Antibody Fv variants against a Paenibacillaceae N-acetyltransferase

The target is an N-acetyltransferase from Paenibacillaceae: MEIIRVTTDEQLKECLSVRKEVFVDEQNVPLELEIDELDASHQSGHHFLIREGGKAIAAARWKPYEENRAKLQRIAVLKSSRGTGLGSVLVQAMEAQAKELGYTGAVLDAQCQAEPFYKKIGYETIPGEPFDDAGILHVRMVKPL

The starting Fv, numbered sequentially along each chain, is: VH: QVQLQESGPGLVKPSETLSLTCTVSGFDITKAAVHWVRQAPGKGLEWLGVIYNPEYTSYNTPFTSRLTISVDTSKNQFSLKLSSVTAADTAVYYCARSDDKIFDHWGQGTLVTVSS VL: EIVLTQSPDFQSVTPKEKVTITCRASQSVFPELHWYQQKPDQSPKLLIKHAKTLESGIPSRFSGSGSGTDFTLTINSLEAEDAATYYCQQSFKHRLTFGQGTKLEIK

Predicted complex (target, then binder):
Amino acid sequence: MEIIRVTTDEQLKECLSVRKEVFVDEQNVPLELEIDELDASHQSGHHFLIREGGKAIAAARWKPYEENRAKLQRIAVLKSSRGTGLGSVLVQAMEAQAKELGYTGAVLDAQCQAEPFYKKIGYETIPGEPFDDAGILHVRMVKPL
Amino acid sequence: QVQLQESGPGLVKPSETLSLTCTVSGFDITKAAVHWVRQAPGKGLEWLGVIYNPEYTSYNTPFTSRLTISVDTSKNQFSLKLSSVTAADTAVYYCARSDDKIFDHWGQGTLVTVSS
Amino acid sequence: EIVLTQSPDFQSVTPKEKVTITCRASQSVFPELHWYQQKPDQSPKLLIKHAKTLESGIPSRFSGSGSGTDFTLTINSLEAEDAATYYCQQSFKHRLTFGQGTKLEIK
């Protein structure tokens, strides 16, 4: 298993392939809502990739956000690779990079069914009602770094 | 320093295609998104669409059938084409650079009048 | 689509007074609400990003507040050069939208 801080456009294409399979093909998110300016090149965002046996199996990214926080986004693990802890590996890798760069917190918008997972790794839900994003209900969660 | 400048004909006949060019400098066009925004006389701002790179564009819903945004990276130029124009398309057209969907630099704008 | 409704549409203001402009979103945009100034015959200019962060080079008399659905732009001692139209814009949803604008004129 190889955990990669993305530094090439070829690695970014692998990330986008994983995200398209998970969010577009499996979850039916329209492609125009999945892709944005952080995907324009590997330098446009902080992308992470996990490979196993040379095959891309998980991807995620983060960006700077308000209150000196890193906003974690697009956390995707291929269906065949779920249940092996890869989600927490991605989150921890992003948190580590953000902390190295001086960020003091993390924020994410979790799909409601994933809220228990993020609670187990130290995230807390902020007050408010769930909100719709791309047809899926979410809650905002935060964690100090 | 970041600069954007719109150019194109100021007058377009109804039913024809409005074509504009945005020439940019002072930033790497492969790492920034460029949007088109318009403003009808005496009215507010209307977002038209964005190009992230040659492969990925996104258009505001009312314009998806008529609008094409493209980029020529060798010329540092973005293009807007709006087909089948009517008087309702008369506006000042801006190109703007964004950082995280926030418009931090704008061109000067160019007025396009749709009239016979 | 997220609709942004500004209030007031128009305000005649006196120099040195405090001016408040509001923007209400049809659903929560968290802090992803930004303010622009457009002087007559000029391009819009970014003033405030993420509800409250002042853009570099913008005078400290401008401030922003709010989160969720209700946002405020404040000018804490209006100057004559602040006569302009002000727009809010959300970036929470992919389809970007602007408020209808608030025009400030000097009495």

Every structure and outcome here comes from computational prediction, and no binding has been measured.

What happens with VH Ser58Tyr, at a CDR-H2 position where serine makes no steady contact with the target? The swap is computed to be favorable, and this variant becomes the working design. Tyr58 rests against target Leu33, while VH Tyr52 gains hydrogen bonds to the target backbone and VH Ser98 loses one to target Glu37. The ring probably helps by covering a hydrophobic side chain that serine cannot reach.

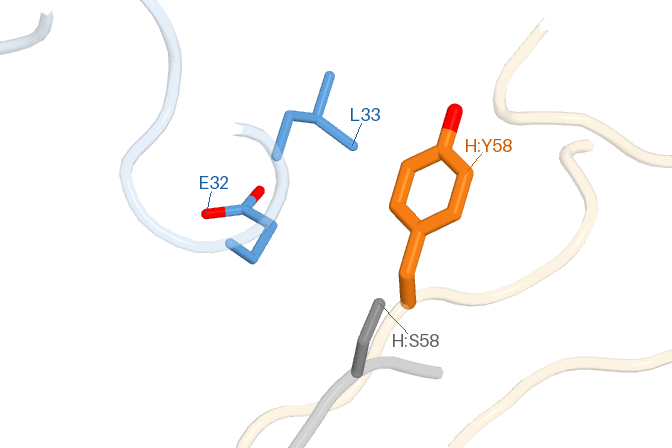
VH Ser58Tyr, with the old side chain in gray, the new one in orange, and target Glu32 and Leu33 in blue. In every panel, a dashed line is a polar contact in that particular model; the discussion ignores those that don't recur across predictions.

Nearby, VH Tyr56 lies against target Leu31 and Ile35. How does Tyr56Trp compare? It is computed to be unfavorable, so tyrosine stays. Tryptophan touches the same two residues, but VH Tyr52 loses its backbone hydrogen bonds. The larger ring may shift the loop without finding a new partner of its own.

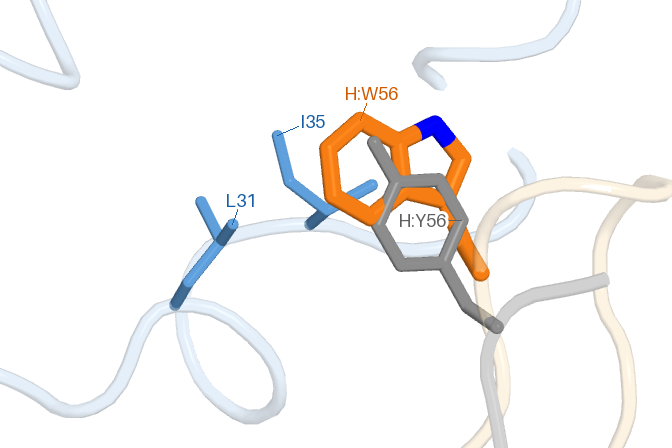
VH Tyr56Trp beside target Leu31 and Ile35.

In CDR-L3, VL His94 touches target Leu33. What does His94Phe do? This step is computed to be strongly unfavorable and is dropped. The variant cannot be placed reliably on the target, so there are no new contacts to interpret. One possibility is that the site needs histidine's polar nitrogens or its smaller ring.

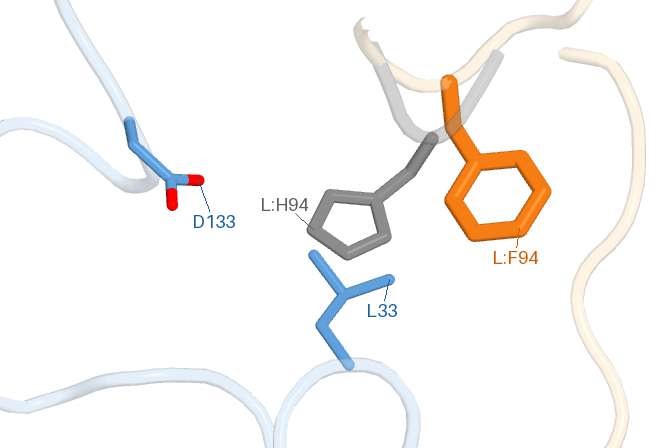
VL His94Phe, laid onto the working design's pose, with target Leu33 and Asp133.

VH Tyr52 contacts target Ile35 and Asp36 and hydrogen-bonds to the target backbone at Glu32 and Ile35. What follows from Tyr52Met? The result is computed to be roughly neutral, and the working design is unchanged. Methionine keeps only the Asp36 contact, which suggests that those hydrogen bonds contribute little.

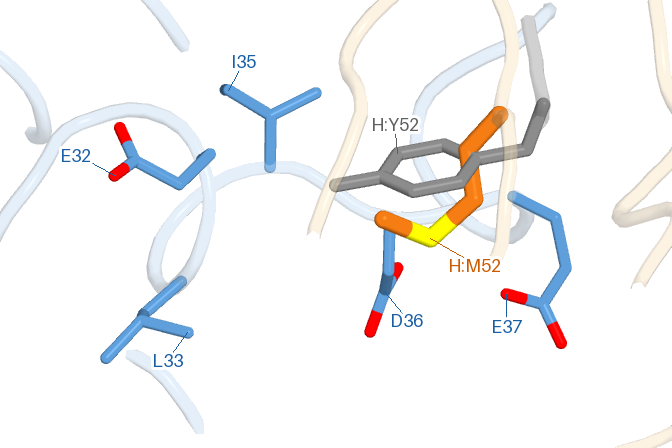
VH Tyr52Met near target Glu32, Ile35 and Asp36.

VH Asn53 hydrogen-bonds to the backbone of target Asp36 and touches target Ala40, while VL Phe92 sits against target Phe131. How do VH Asn53Leu and VL Phe92Leu fare together? The pair is computed to be strongly unfavorable, and neither is kept. Leu53 loses the hydrogen bond and only grazes Ala40, whereas Leu92 still meets Phe131. The cost could lie in the lost polar contact, the lost aromatic pairing or both, and this step cannot separate them.

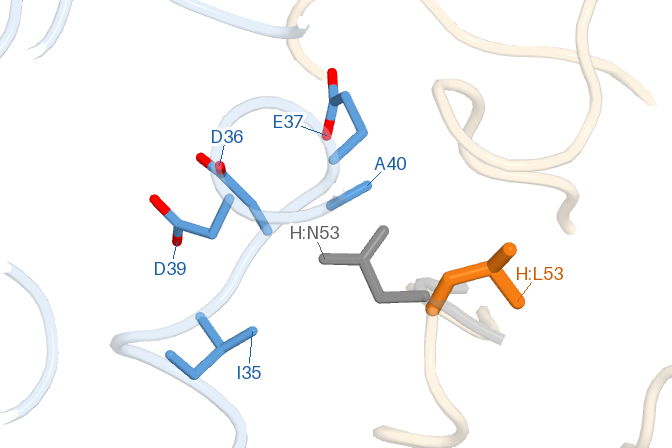
VH Asn53Leu, one of the two swaps, near target Asp36 and Ala40.

In CDR-L1, VL Glu32 leans on target Tyr65, hydrogen-bonds to it, and forms a salt bridge with target Arg140. What comes of shortening it with Glu32Asp? The swap is computed to be favorable and joins the working design. Aspartate makes the same interactions, and VH Tyr52 loses its backbone hydrogen bonds, so the contacts do not explain the gain. Perhaps the shorter acid gives up less freedom when held in place.

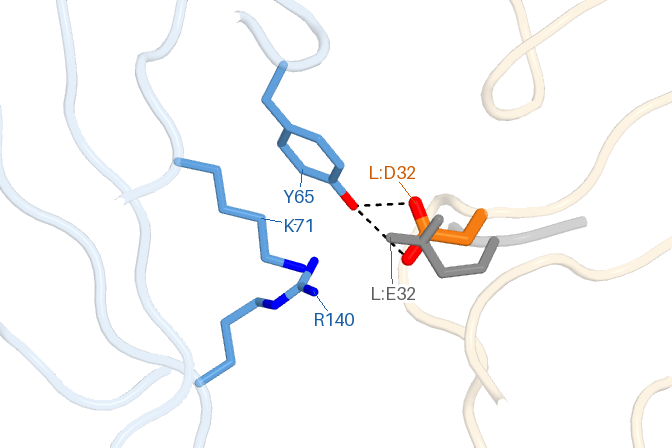
VL Glu32Asp with target Tyr65, Lys71 and Arg140.

VL His50, in CDR-L2, rests on target Glu66. What is the effect of His50Lys next to this acid? It is computed to be strongly unfavorable, and histidine remains. Lysine only brushes target Tyr65 and Glu66 and forms no salt bridge, while VH Lys31 and Asn53 lose contact with target Ala40. The fit of a compact ring seems to matter more here than an opposite charge.

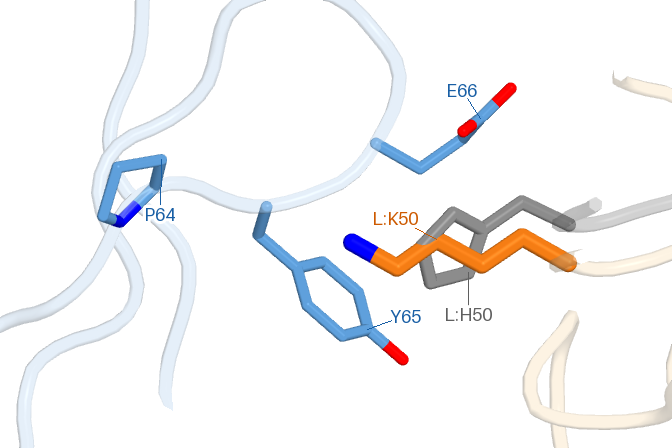
VL His50Lys beside target Pro64, Tyr65 and Glu66.

In the working design, VH Tyr52 now touches target Asp36 and Glu37. What if Tyr52Ala removes its ring? The change is computed to be about neutral and is not adopted. Alanine makes only glancing contact with Glu37. Since methionine is tolerated too, this side chain probably carries little of the interface.

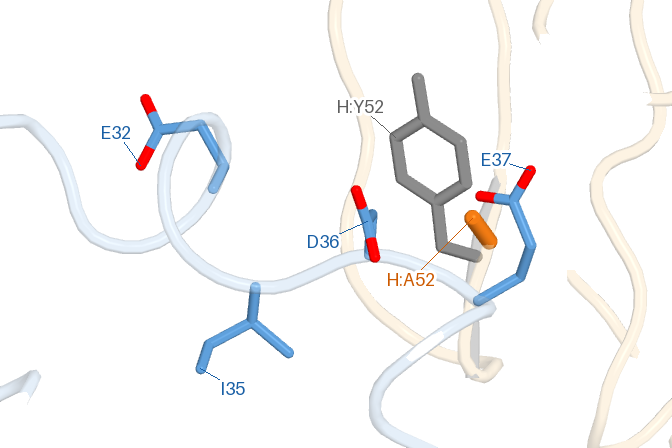
VH Tyr52Ala near target Ile35, Asp36 and Glu37.

VL Phe30 lies against target Ile126, Phe131 and Arg140, and VL Asp32 engages target Tyr65 and Arg140. Where do VL Phe30Lys and Asp32Ser lead? Together they are computed to be strongly unfavorable, and both are discarded. No dependable binding arrangement emerges. Removing a ring and an acid while adding positive charge near Arg140 plausibly disrupts this patch, though neither swap can be blamed alone.

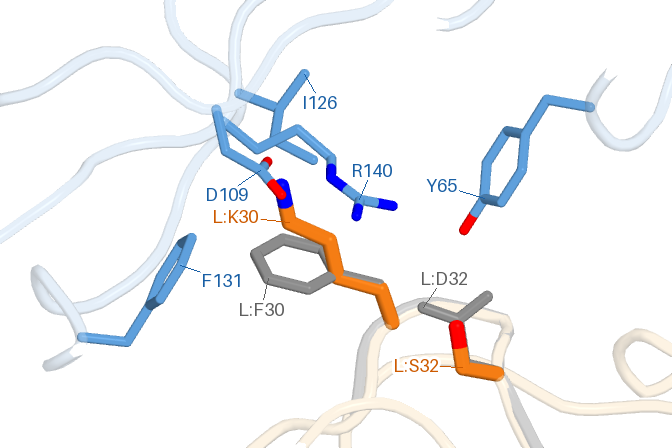
VL Phe30Lys and Asp32Ser, laid onto the working design's pose, with target Tyr65, Ile126, Phe131 and Arg140.

VH Lys31 and Asn53 both touch target Ala40. How does the design respond to VH Lys31Glu with Asn53Leu? The combination is computed to be essentially neutral and is set aside. Glu31 still reaches Ala40, while Leu53 has no steady partner. Leucine's acceptance here hints that VL Phe92Leu is the costlier half of the earlier leucine pair, although the backgrounds differ.

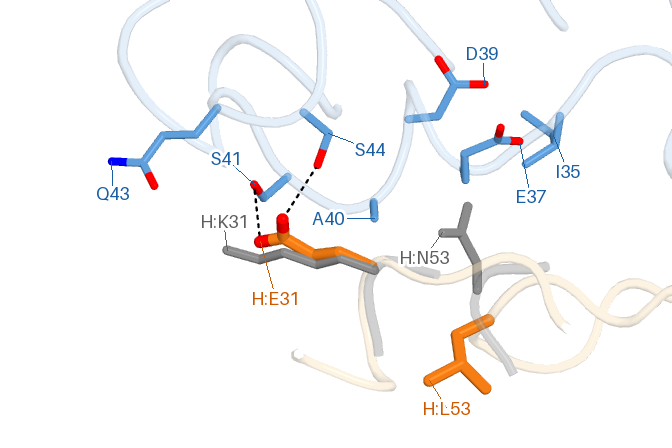
VH Lys31Glu and Asn53Leu near target Asp39, Ala40, Ser41 and Gln43.

Neither VH Pro54 in CDR-H2 nor VH Asp99 in CDR-H3 has a steady target contact. What do Pro54Gly and Asp99Glu bring? This step is computed to be favorable, and both swaps enter the working design. Gly54 still has no partner and Glu99 scarcely reaches target Glu37, so direct contacts leave the gain unexplained. A change in loop shape or flexibility is possible, but the credit cannot be divided.

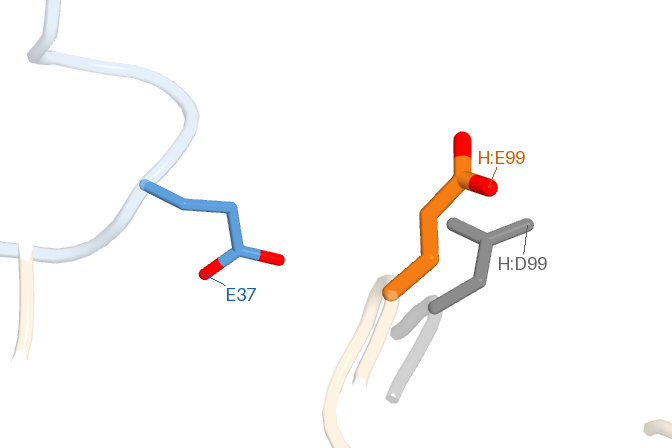
VH Asp99Glu, one of the two swaps, with target Glu37.

What does VH Lys31Glu do alone, with the CDR-H1 lysine still touching target Ala40? The charge reversal is computed to be about neutral, so lysine is retained. Glutamate keeps the same contact, which apparently depends little on charge.

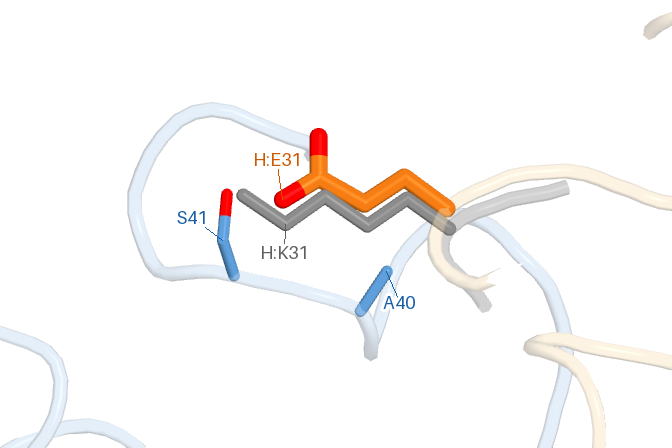
VH Lys31Glu beside target Ala40 and Ser41.

VH Asn53 again hydrogen-bonds to the backbone of target Asp36 as well as touching target Ala40. How does Asn53Tyr turn out? It is computed to be unfavorable and is left behind. Tyrosine spreads over target Ile35, Asp36, Asp39 and Ala40 and bonds to the Asp39 backbone instead, but VL Lys52 loses its salt bridge to target Glu67. Making room for the ring may shift the Fv at the expense of contacts elsewhere.

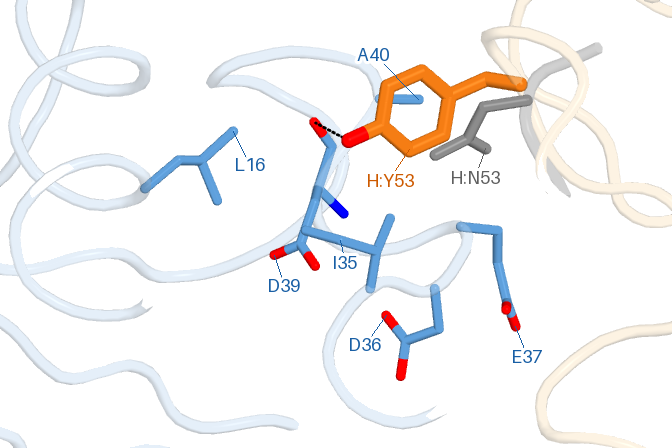
VH Asn53Tyr among target Ile35, Asp36, Asp39 and Ala40.

And what of VH Asn53Phe, starting from the same contacts with target Asp36 and Ala40? This swap is computed to be strongly unfavorable, and asparagine stays. The ring touches target Ile35, Asp36, Glu37, Asp39 and Ala40 without a hydrogen bond, and VL Asp32 loses its salt bridge to target Arg140. Bulk again seems to be the problem, perhaps made worse by having no hydroxyl to offer this acidic stretch.

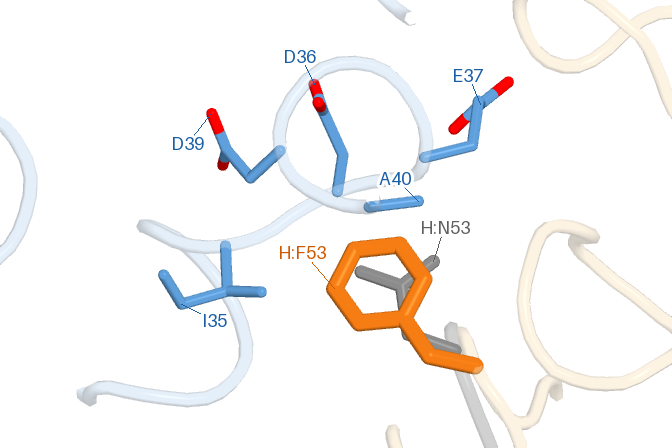
VH Asn53Phe among target Ile35, Asp36, Glu37, Asp39 and Ala40.

VL Phe92 still meets target Phe131. What results from Phe92Val? The step is computed to be unfavorable, so the working design keeps phenylalanine. Valine misses Phe131 and only skims target Asp132 and Asp133. VL Phe30 also comes away from target Phe131 and Arg140, although CDR-L2 gains contacts with target Glu66. The ring at VL 92 probably helps seat the whole aromatic cluster.

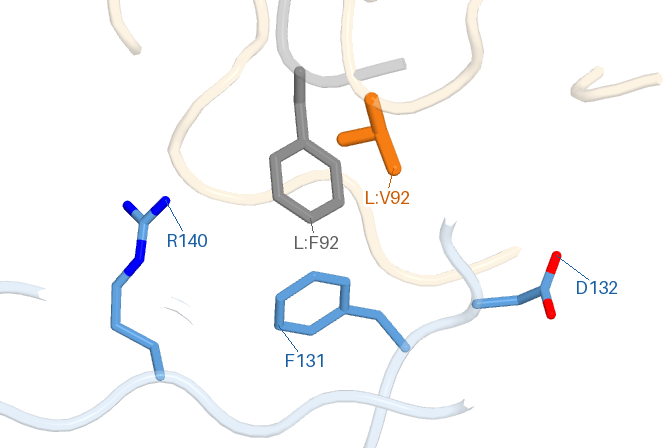
VL Phe92Val with target Phe131, Asp132 and Arg140.

VH Thr57 makes only faint contact with target Glu32. What difference does Thr57Ile make? Its effect is computed to be roughly neutral, and threonine is kept. Isoleucine has the same marginal contact, so the position is probably too peripheral for its polarity to matter.

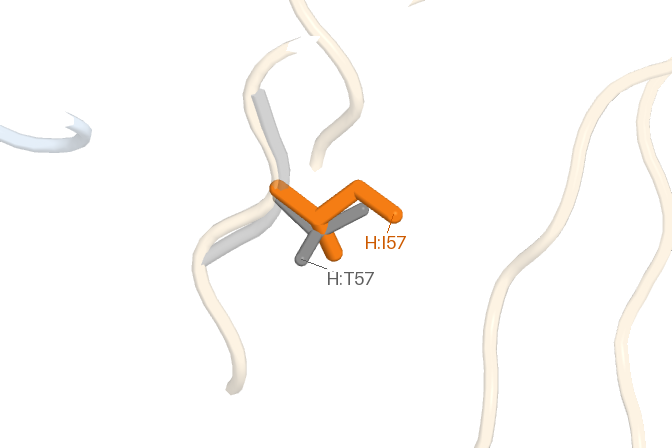
VH Thr57Ile, with no target residue close enough to be drawn.

The best design overall carries VH Pro54Gly, Ser58Tyr and Asp99Glu together with VL Glu32Asp. It is computed to be far more favorable than the start, and its interface is predicted with confidence.

Its sequence is: VH: QVQLQESGPGLVKPSETLSLTCTVSGFDITKAAVHWVRQAPGKGLEWLGVIYNGEYTYYNTPFTSRLTISVDTSKNQFSLKLSSVTAADTAVYYCARSEDKIFDHWGQGTLVTVSS VL: EIVLTQSPDFQSVTPKEKVTITCRASQSVFPDLHWYQQKPDQSPKLLIKHAKTLESGIPSRFSGSGSGTDFTLTINSLEAEDAATYYCQQSFKHRLTFGQGTKLEIK

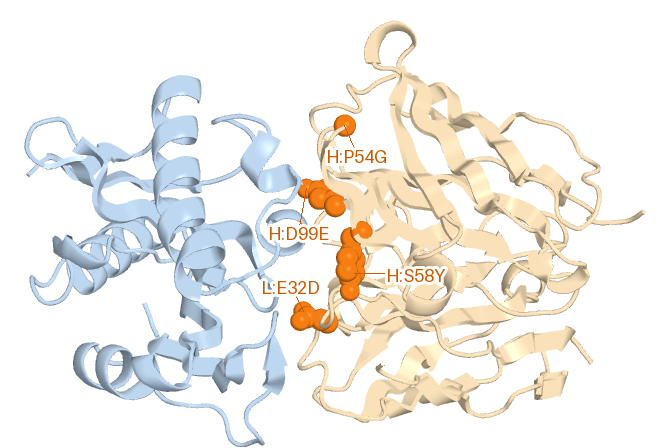
The final complex, with the target in pale blue, the Fv in pale orange, and the side chains that differ from the start as orange spheres.

Against this target, the predictions favor rings on the exposed hydrophobic side chains: VH Tyr56 on target Leu31 and Ile35, VH Tyr58 on target Leu33, and VL Phe30 and Phe92 around target Phe131. They favor histidine at VL 50, against target Glu66, and at VL 94, where the final model shows it touching target Leu33 and hydrogen-bonding to target Asp133. A short acid suits VL 32, facing target Tyr65 and Arg140, and VH Gly54 and Glu99 are preferred as a pair. Salt bridges from VH Asp100 to target Lys63 and from VL Lys52 to target Glu67 also appear in the model, though no swap tests them.

VH 31, 52 and 57 tolerate the alternatives tried. The predictions argue against an aromatic ring at VH 53, tryptophan at VH 56, lysine at VL 50, phenylalanine at VL 94, a small aliphatic residue at VL 92, and giving up the ring and acid at VL 30 and 32 together. They favor side chains that fit their own site while leaving the aromatic cluster and the salt bridges in place.